# Swapping side chains on a minibinder for an Aha1-like domain

The binder covers a patch of loops and short helical stretches, where hydrophobic side chains and several glycines lie among acidic residues. This surface belongs to an Actinomycetes protein containing an Activator of Hsp90 ATPase homologue 1/2-like C-terminal domain.

Target sequence: MEFTYTTRIATTPAQLWAALTEPEFTRRYWFGVGMQSDWRVGSPVKWQNMPEEEFQDLGQVVLAADPPRLLSYSWHLLQPAHAQLFGWTDEEFAKYAKEPRTKVTFELEPDGDGKVRLTVTHDGFEPGSVMYRAISGQLEGSGGWPGLMNNLKALLETGTVLATVPSAAHTARGDE

Starting 64-residue minibinder: LSPEQQRVKNFVMPRVNRLLELTGRGNKLTDEEWAMFRSLANYLLPSKEAEEVFEAIVAEVRSQ

Predicted complex (target, then binder):
């Protein structure tokens, strides 16, 4: 089972690649999240939740990297912070934490007129996956990839992130 | 605040507090930093509910 989201961004492939791979860029649209990697196939992708925190090895690895066109890495498993955010019981969290590891793939295609078409594909979900609902924007309390990619688009096109993101809100999550 | 709003506030507030500690400016964040936390609340909640949470966060920070 997979989730796919496509957007067109007024940027260059090189700028978009930097925004996906450099912690200084990701922190601006990804709410302080950084990722650290040399972006070579097989290398770890370390996760930082806040600029002052250590980069954590959550078992993520680079699966493909063909800059500036293709980036893929494995995803983290559900973490205790998700249980707090979504109000899960310890029993629910223990069940959800057993969901298999997924992966994300970014495809960057020049699309004419100074734009790049960015396709995000997130796959590896079992039927009924809570992680799928979270990243697709179907889980209450998550904007998913649509909300995150709208923030990225706003940053690259205007120099600022969206203060309010109606398409990232619950009512906008299914309305591409 | 509703239970969902309170869970979101409890998720966001530690992140605000960490940046306040880092900035060295007491209880002040830049407009860009505030915009990031406002955007996070709106990412996690519908706009009306998110704005209530964001205002509650701002009020708590200013009372420090």
């Amino acid at each position: 089972m997979e989730f796919t989201y496509t957007t067109r961004i007024a940027t260059t492939p090189a700028q978009l690649w930097a925004a996906l791979t450099e912690p200084e860029f990701t922190r601006r649209y990804w709410f302080g999240v950084g990722m650290q990697s040399d972006w070579r196939v097989g290398s770890p992708v370390k996760w930082q939740n806040m600029p002052e925190e250590e980069f954590q090895d959550l078992g993520q690895v680079v699966l493909a990297a063909d800059p500036p066109r293709l980036l893929s890495y494995s995803w983290h498993l559900l973490q205790p912070a998700h249980a707090q955010l979504f109000g899960w019981t310890d029993e629910e969290f223990a069940k959800y934490a057993k969901e298999p590891r997924t992966k994300v793939t970014f495809e960057l295609e020049p699309d004419g007129d100074g734009k790049v078409r960015l396709t995000v594909t997130h796959d590896g979900f079992e039927p009924g996956s809570v992680m799928y609902r979270a990243i697709s924007g179907q889980l209450e309390g998550s904007g998913g990839w649509p909300g995150l990619m709208n923030n990225l688009k706003a940053l690259l096109e205007t120099g600022t992130v969206l203060a309010t993101v109606p398409s990232a809100a619950h009512t906008a999550r299914g309305d591409e | 605040l509703s239970p969902e709003q309170q869970r979101v506030k409890n998720f966001v507030m530690p992140r605000v507090n960490r940046l306040l500690e880092l900035t060295g400016r007491g209880n002040k964040l830049t407009d860009e930093e505030w915009a990031m936390f406002r955007s996070l609340a709106n990412y996690l909640l519908p706009s009306k509910e998110a704005e209530e949470v964001f205002e509650a966060i701002v009020a708590e920070v200013r009372s420090q």

All structures and binding effects here are computed rather than measured, so they may be mistaken. Every swap is in the binder, and each mutant is built on and compared with the template, meaning the best design so far.

## Mutant 1

Arg7→Glu and Phe11→Leu in helix 1 come with Leu44→Gly in helix 2. Arg7 lies against target Phe86 and Gly87, while the other two touch target Leu85.

Predicted binding is far weaker, with no reliable placement on the target. Reversing a charge while thinning the hydrophobic cover of Leu85 may be responsible.

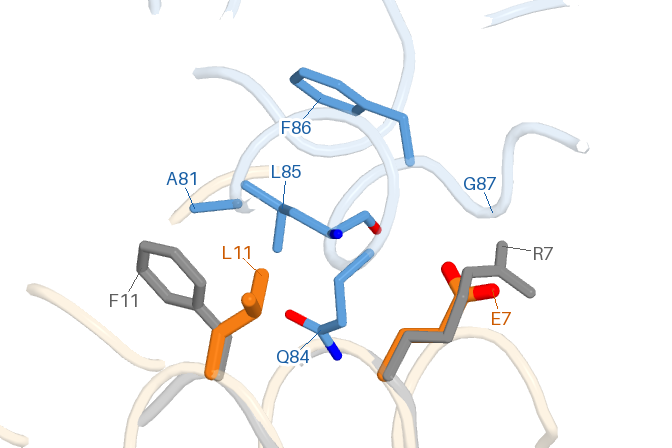
Phe11→Leu and Arg7→Glu overlaid on the template's pose, with old side chains gray, new ones orange, and target residues including Leu85 and Phe86 blue. Throughout, dashed lines are the polar contacts of just the one model drawn; the description keeps to bonds found in a majority of the models.

## Mutant 2

Phe11→Tyr adds a hydroxyl to the ring resting on target Leu85. The prediction is essentially unchanged, and the template stays. Tyrosine keeps that contact, suggesting either ring serves.

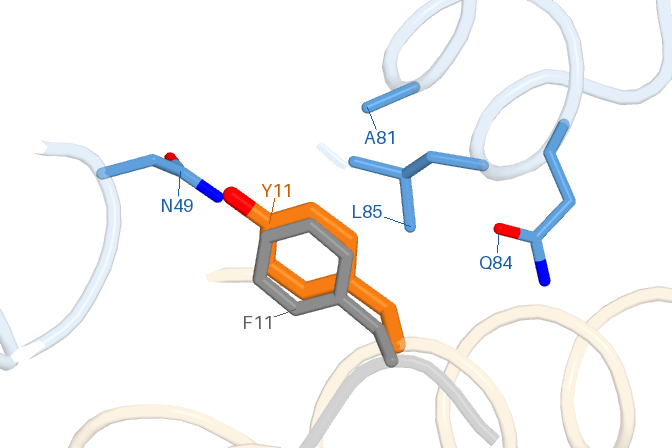
Phe11→Tyr beside target Ala81, Gln84 and Leu85.

## Mutant 3

Arg7→Thr and Phe11→Ser shorten residues facing target Leu85 to Gly87, while Asn42→Tyr and Tyr43→Leu alter helix 2. Asn42 touches target Thr164. Tyr43 nestles among target Phe31, Gly143, Gly144, Gly147 and Leu148, hydrogen bonding to the backbone of the first two glycines.

This mutant comes out far behind in the prediction and has no dependable pose. Losing two aromatic contacts is a plausible cause.

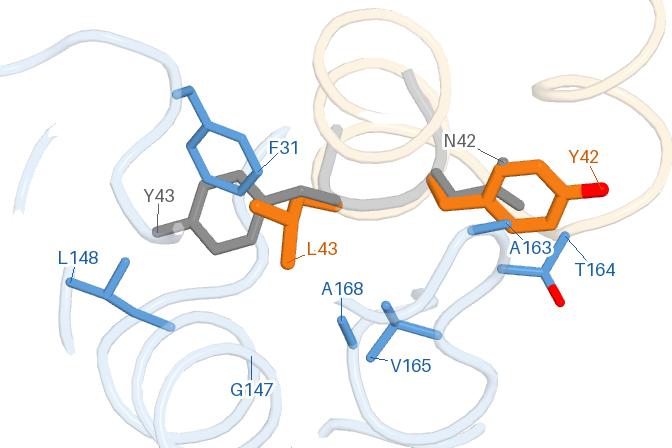
Tyr43→Leu and Asn42→Tyr overlaid on the template's pose, near target Phe31, Leu148 and Thr164.

## Mutant 4

The swaps are Arg7→Ser, Leu44→Pro, Leu45→Val and Glu51→Leu. Arg7 and Leu44 cover target Leu85 to Gly87, loop residue Leu45 lacks a steady partner, and Glu51 in helix 3 grazes target Thr164.

By the model, the mutant is much less likely to bind, and its placement is uncertain. Proline may distort the end of helix 2, compounding the loss of arginine.

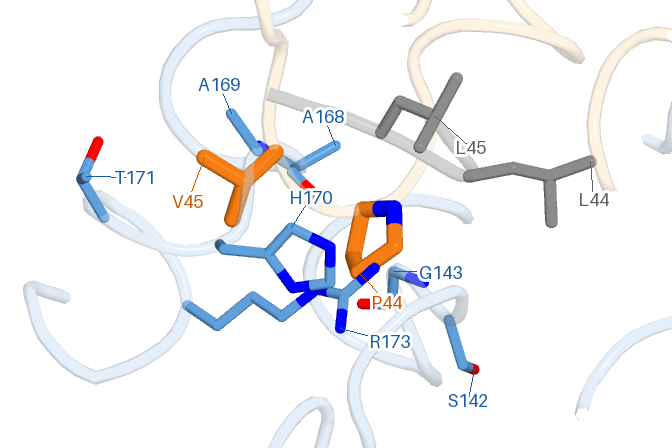
Leu44→Pro and Leu45→Val overlaid on the template's pose, near target Ser142, Gly143 and His170.

## Mutant 5

Phe11→Tyr returns, alongside Glu32→Asp and Tyr43→Arg. Phe11 touches target Leu85, Glu32 in helix 2 pairs with target Arg28, and Tyr43 occupies the glycine-rich site.

The predicted effect is strongly negative, and no clear pose emerges. Since Tyr11 alone is tolerated, I suspect the charged arginine in a largely nonpolar site, although Asp32 could contribute.

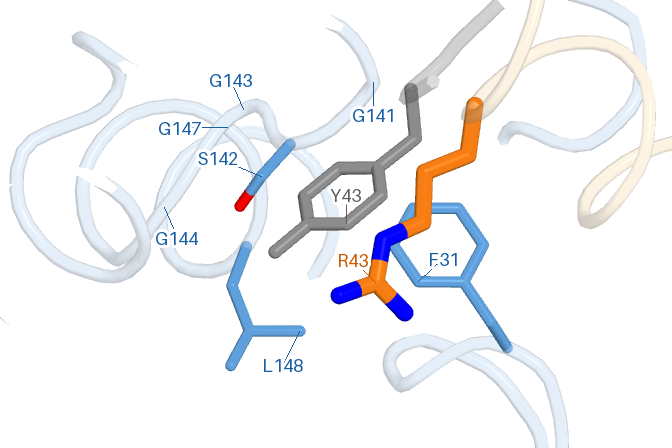
Tyr43→Arg among target Phe31, Gly143, Gly144 and Leu148.

## Mutant 6

Glu4→Arg reverses a negative charge in helix 1 that sits close to target Glu140. Predicted binding is stronger, and this becomes the template.

Arg4 rests against Glu140 and hydrogen bonds to its backbone. Binder Arg7 gains a salt bridge to Glu140 and contact with target Leu85, and binder Leu22 meets target Glu53, while Glu32 loses its bridge to target Arg28. Relieving charge repulsion probably drives the gain.

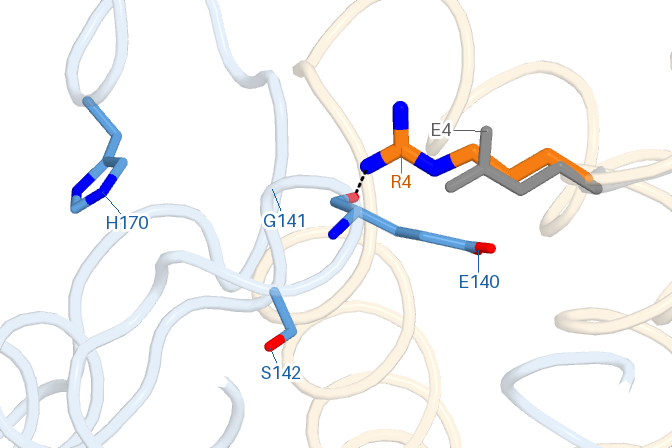
Glu4→Arg beside target Glu140, Gly141 and Ser142.

## Mutant 7

Leu40→Ile reshapes a helix 2 side chain lying on target Phe31. The swap is predicted to impair binding severely.

Ile40 still touches Phe31, but binder Arg7 loses its bridge to target Glu140. Branching nearer the backbone might shift the helix, though the contacts hardly explain so large a drop.

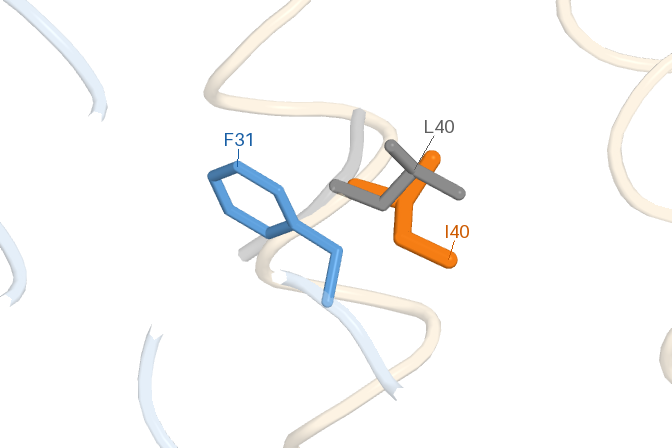
Leu40→Ile against target Phe31.

## Mutant 8

Here Arg7→Leu, Ala35→Thr, Tyr43→Val and Glu51→Tyr are combined. Arg7 engages target Gln84 to Gly87 and Glu140, and Tyr43 covers the glycine-rich site. Ala35 and Glu51 have no consistent target contact.

Predicted binding is much weaker, with no trustworthy pose. Leucine cannot form arginine's salt bridge, and valine is probably too short to replace the ring.

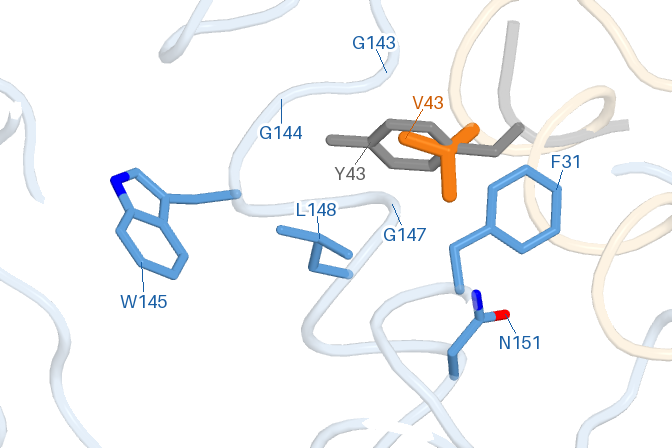
Tyr43→Val near target Phe31, Gly144 and Leu148.

## Mutant 9

Ser39→Phe enlarges a helix 2 residue that touches target Phe31 and hydrogen bonds to target Asn151. It comes out behind in the prediction.

Phe39 contacts both, plus target Leu162 to Val165, with a backbone hydrogen bond to Ala163. Binder Glu32 regains target Arg28. However, the hydrogen bond to Asn151 disappears, so a polar partner may matter more here than extra surface.

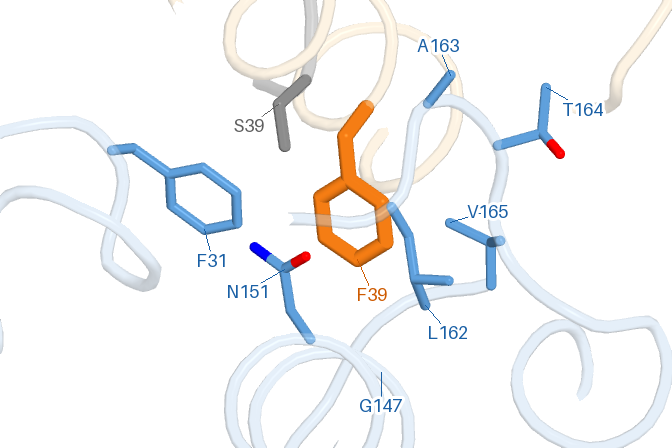
Ser39→Phe among target Phe31, Asn151 and Ala163.

## Mutant 10

Arg7→Val, Phe11→Pro and Arg15→Glu in helix 1 join Phe37→Tyr in helix 2. Arg7 and Phe11 grip the region around target Leu85. Arg15 leans on target Met50, which Phe37 only brushes.

The model makes binding far less likely and cannot place the mutant confidently. Proline probably disrupts helix 1, and removing two arginines may weaken attraction to the acidic loops.

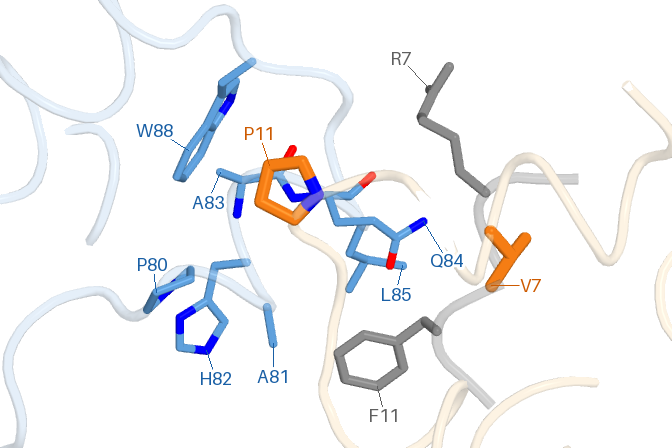
Arg7→Val and Phe11→Pro overlaid on the template's pose, near target Ala81, Gln84 and Leu85.

## Mutant 11

This mutant carries Ser2→Thr, Arg15→Lys, Ala41→Leu and Asn42→Tyr. Arg15 touches target Met50 and Asn42 touches target Ala163; the others have no regular partner.

Predicted binding holds level, so the template stays. Lys15 keeps Met50, while Tyr42 spreads over target Ala163, Thr164 and Pro166, apparently without net benefit.

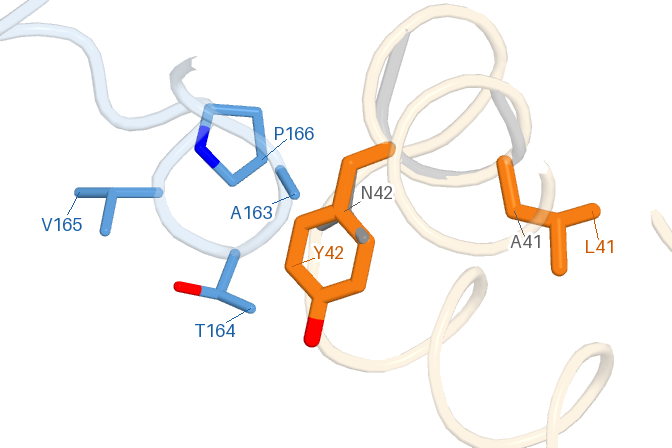
Asn42→Tyr and Ala41→Leu with target Ala163 to Pro166.

## Mutant 12

Phe54→Tyr alters a helix 3 residue with no lasting target contact. The predicted effect is neutral, and the swap is not kept. Tyrosine also stays off the interface, which probably explains why.

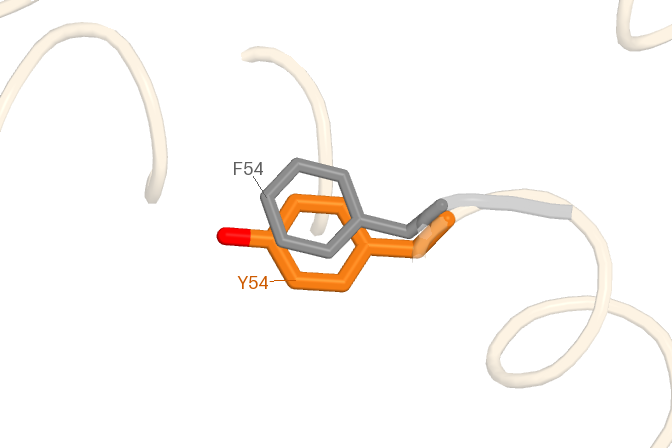
Phe54→Tyr, with no target residue near enough to draw.

## Mutant 13

Val16→Ala and Trp34→Tyr, both outside the contact surface, accompany Ser39→Asn and Asn42→His. Ser39 meets target Phe31 and Asn151, and Asn42 meets target Ala163.

The mutant comes out ahead in the prediction, and all four swaps enter the template. Asn39 keeps the Phe31 contact and Asn151 hydrogen bond, adding target Val161 and a bond to the target's Leu162 backbone. His42 bonds to the Ala163 backbone and reaches target Thr164. Satisfying exposed loop backbone plausibly helps, but no swap is isolated.

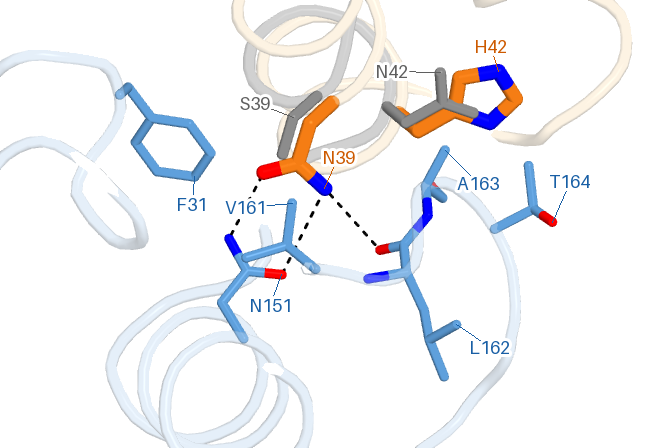
Ser39→Asn and Asn42→His beside target Asn151, Leu162 and Ala163.

## Mutant 14

Next come Asn10→Val, Arg15→His, Met36→Arg and Leu40→Glu. In helix 1, Asn10 skims target Gln84, while Arg15 engages target Asn49 and Met50. In helix 2, Met36 and Leu40 cover target Phe31, with Met36 also reaching Met50.

The set is predicted to impair binding greatly, leaving no convincing pose. Placing two charges against the Phe31 ring is a likely cause.

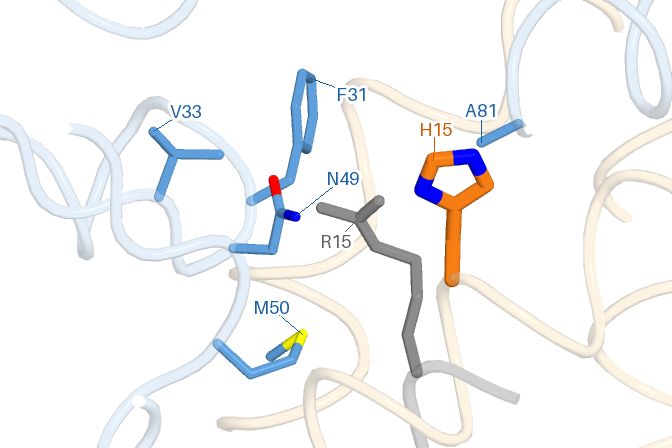
Arg15→His overlaid on the template's pose, near target Phe31, Asn49 and Met50.

## Mutant 15

His42→Tyr is paired with Ser47→Pro and Ala59→Lys in helix 3. His42 engages target Ala163 and Thr164, Ser47 grazes Thr164, and Ala59 has no steady partner.

The prediction is about even, and the template stands. Tyr42 and Pro47 merely brush target Pro166 and Val165, respectively, suggesting that histidine's hydrogen bond is dispensable.

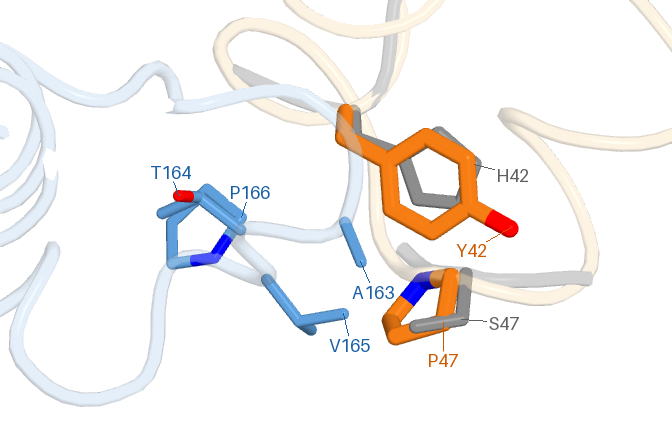
His42→Tyr and Ser47→Pro beside target Ala163 to Pro166.

## Mutant 16

Ser2→Thr sits in the opening loop, Pro14→Val in helix 1 and Lys48→Glu in helix 3. None of the old residues consistently touches the target.

The predicted effect is positive, and all three are kept. The new residues also lack steady contacts, but binder Arg15 gains a hydrogen bond to the target's Phe31 backbone and Ala35 meets target Leu162, while His42 stops resting on target Ala163. Removing proline may regularize helix 1, though the contacts don't establish a cause.

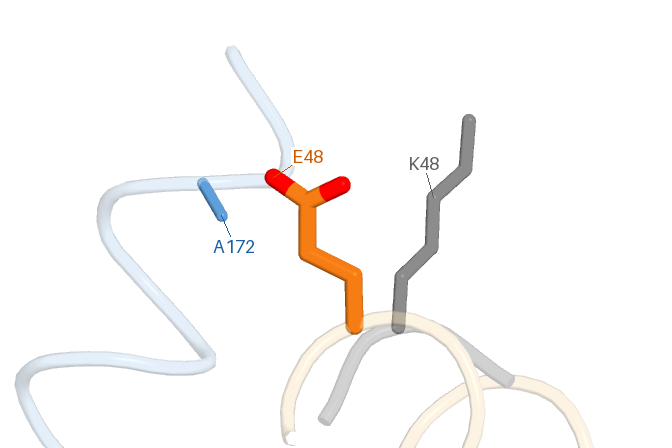
Lys48→Glu with target Ala172.

## What this target wants

Mutant 16 is the best design, with far stronger predicted binding than the start. It carries Ser2→Thr, Glu4→Arg, Pro14→Val, Val16→Ala, Trp34→Tyr, Ser39→Asn, Asn42→His and Lys48→Glu.

Final sequence: LTPRQQRVKNFVMVRANRLLELTGRGNKLTDEEYAMFRNLAHYLLPSEEAEEVFEAIVAEVRSQ

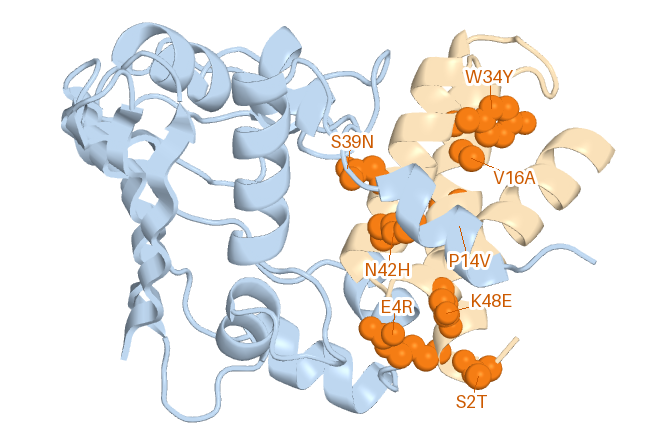
The final complex, with the target pale blue, the binder pale orange and side chains changed from the start as orange spheres.

The predictions favor positive charges facing the acidic loops: binder Arg4 and Arg7 at target Glu140, and Arg18 at target Glu53. They also favor hydrophobic cover, with Phe11 and Leu44 on target Leu85, Leu19 and Phe37 on target Met50, and Met36 and Leu40 on target Phe31. Binder Tyr43 supplies a flat ring for the glycine-rich site, while position 39 appears to suit a compact polar side chain that bonds to target Asn151. Tyrosine at 11 or 42 and lysine at 15 seem tolerated.

The predictions disfavor glutamate at 4, phenylalanine at 39 and even the conservative isoleucine at 40. Every mutant replacing Arg7, Tyr43 or Leu44 falls far behind, though always alongside other swaps, so the cautious choice is to keep all three.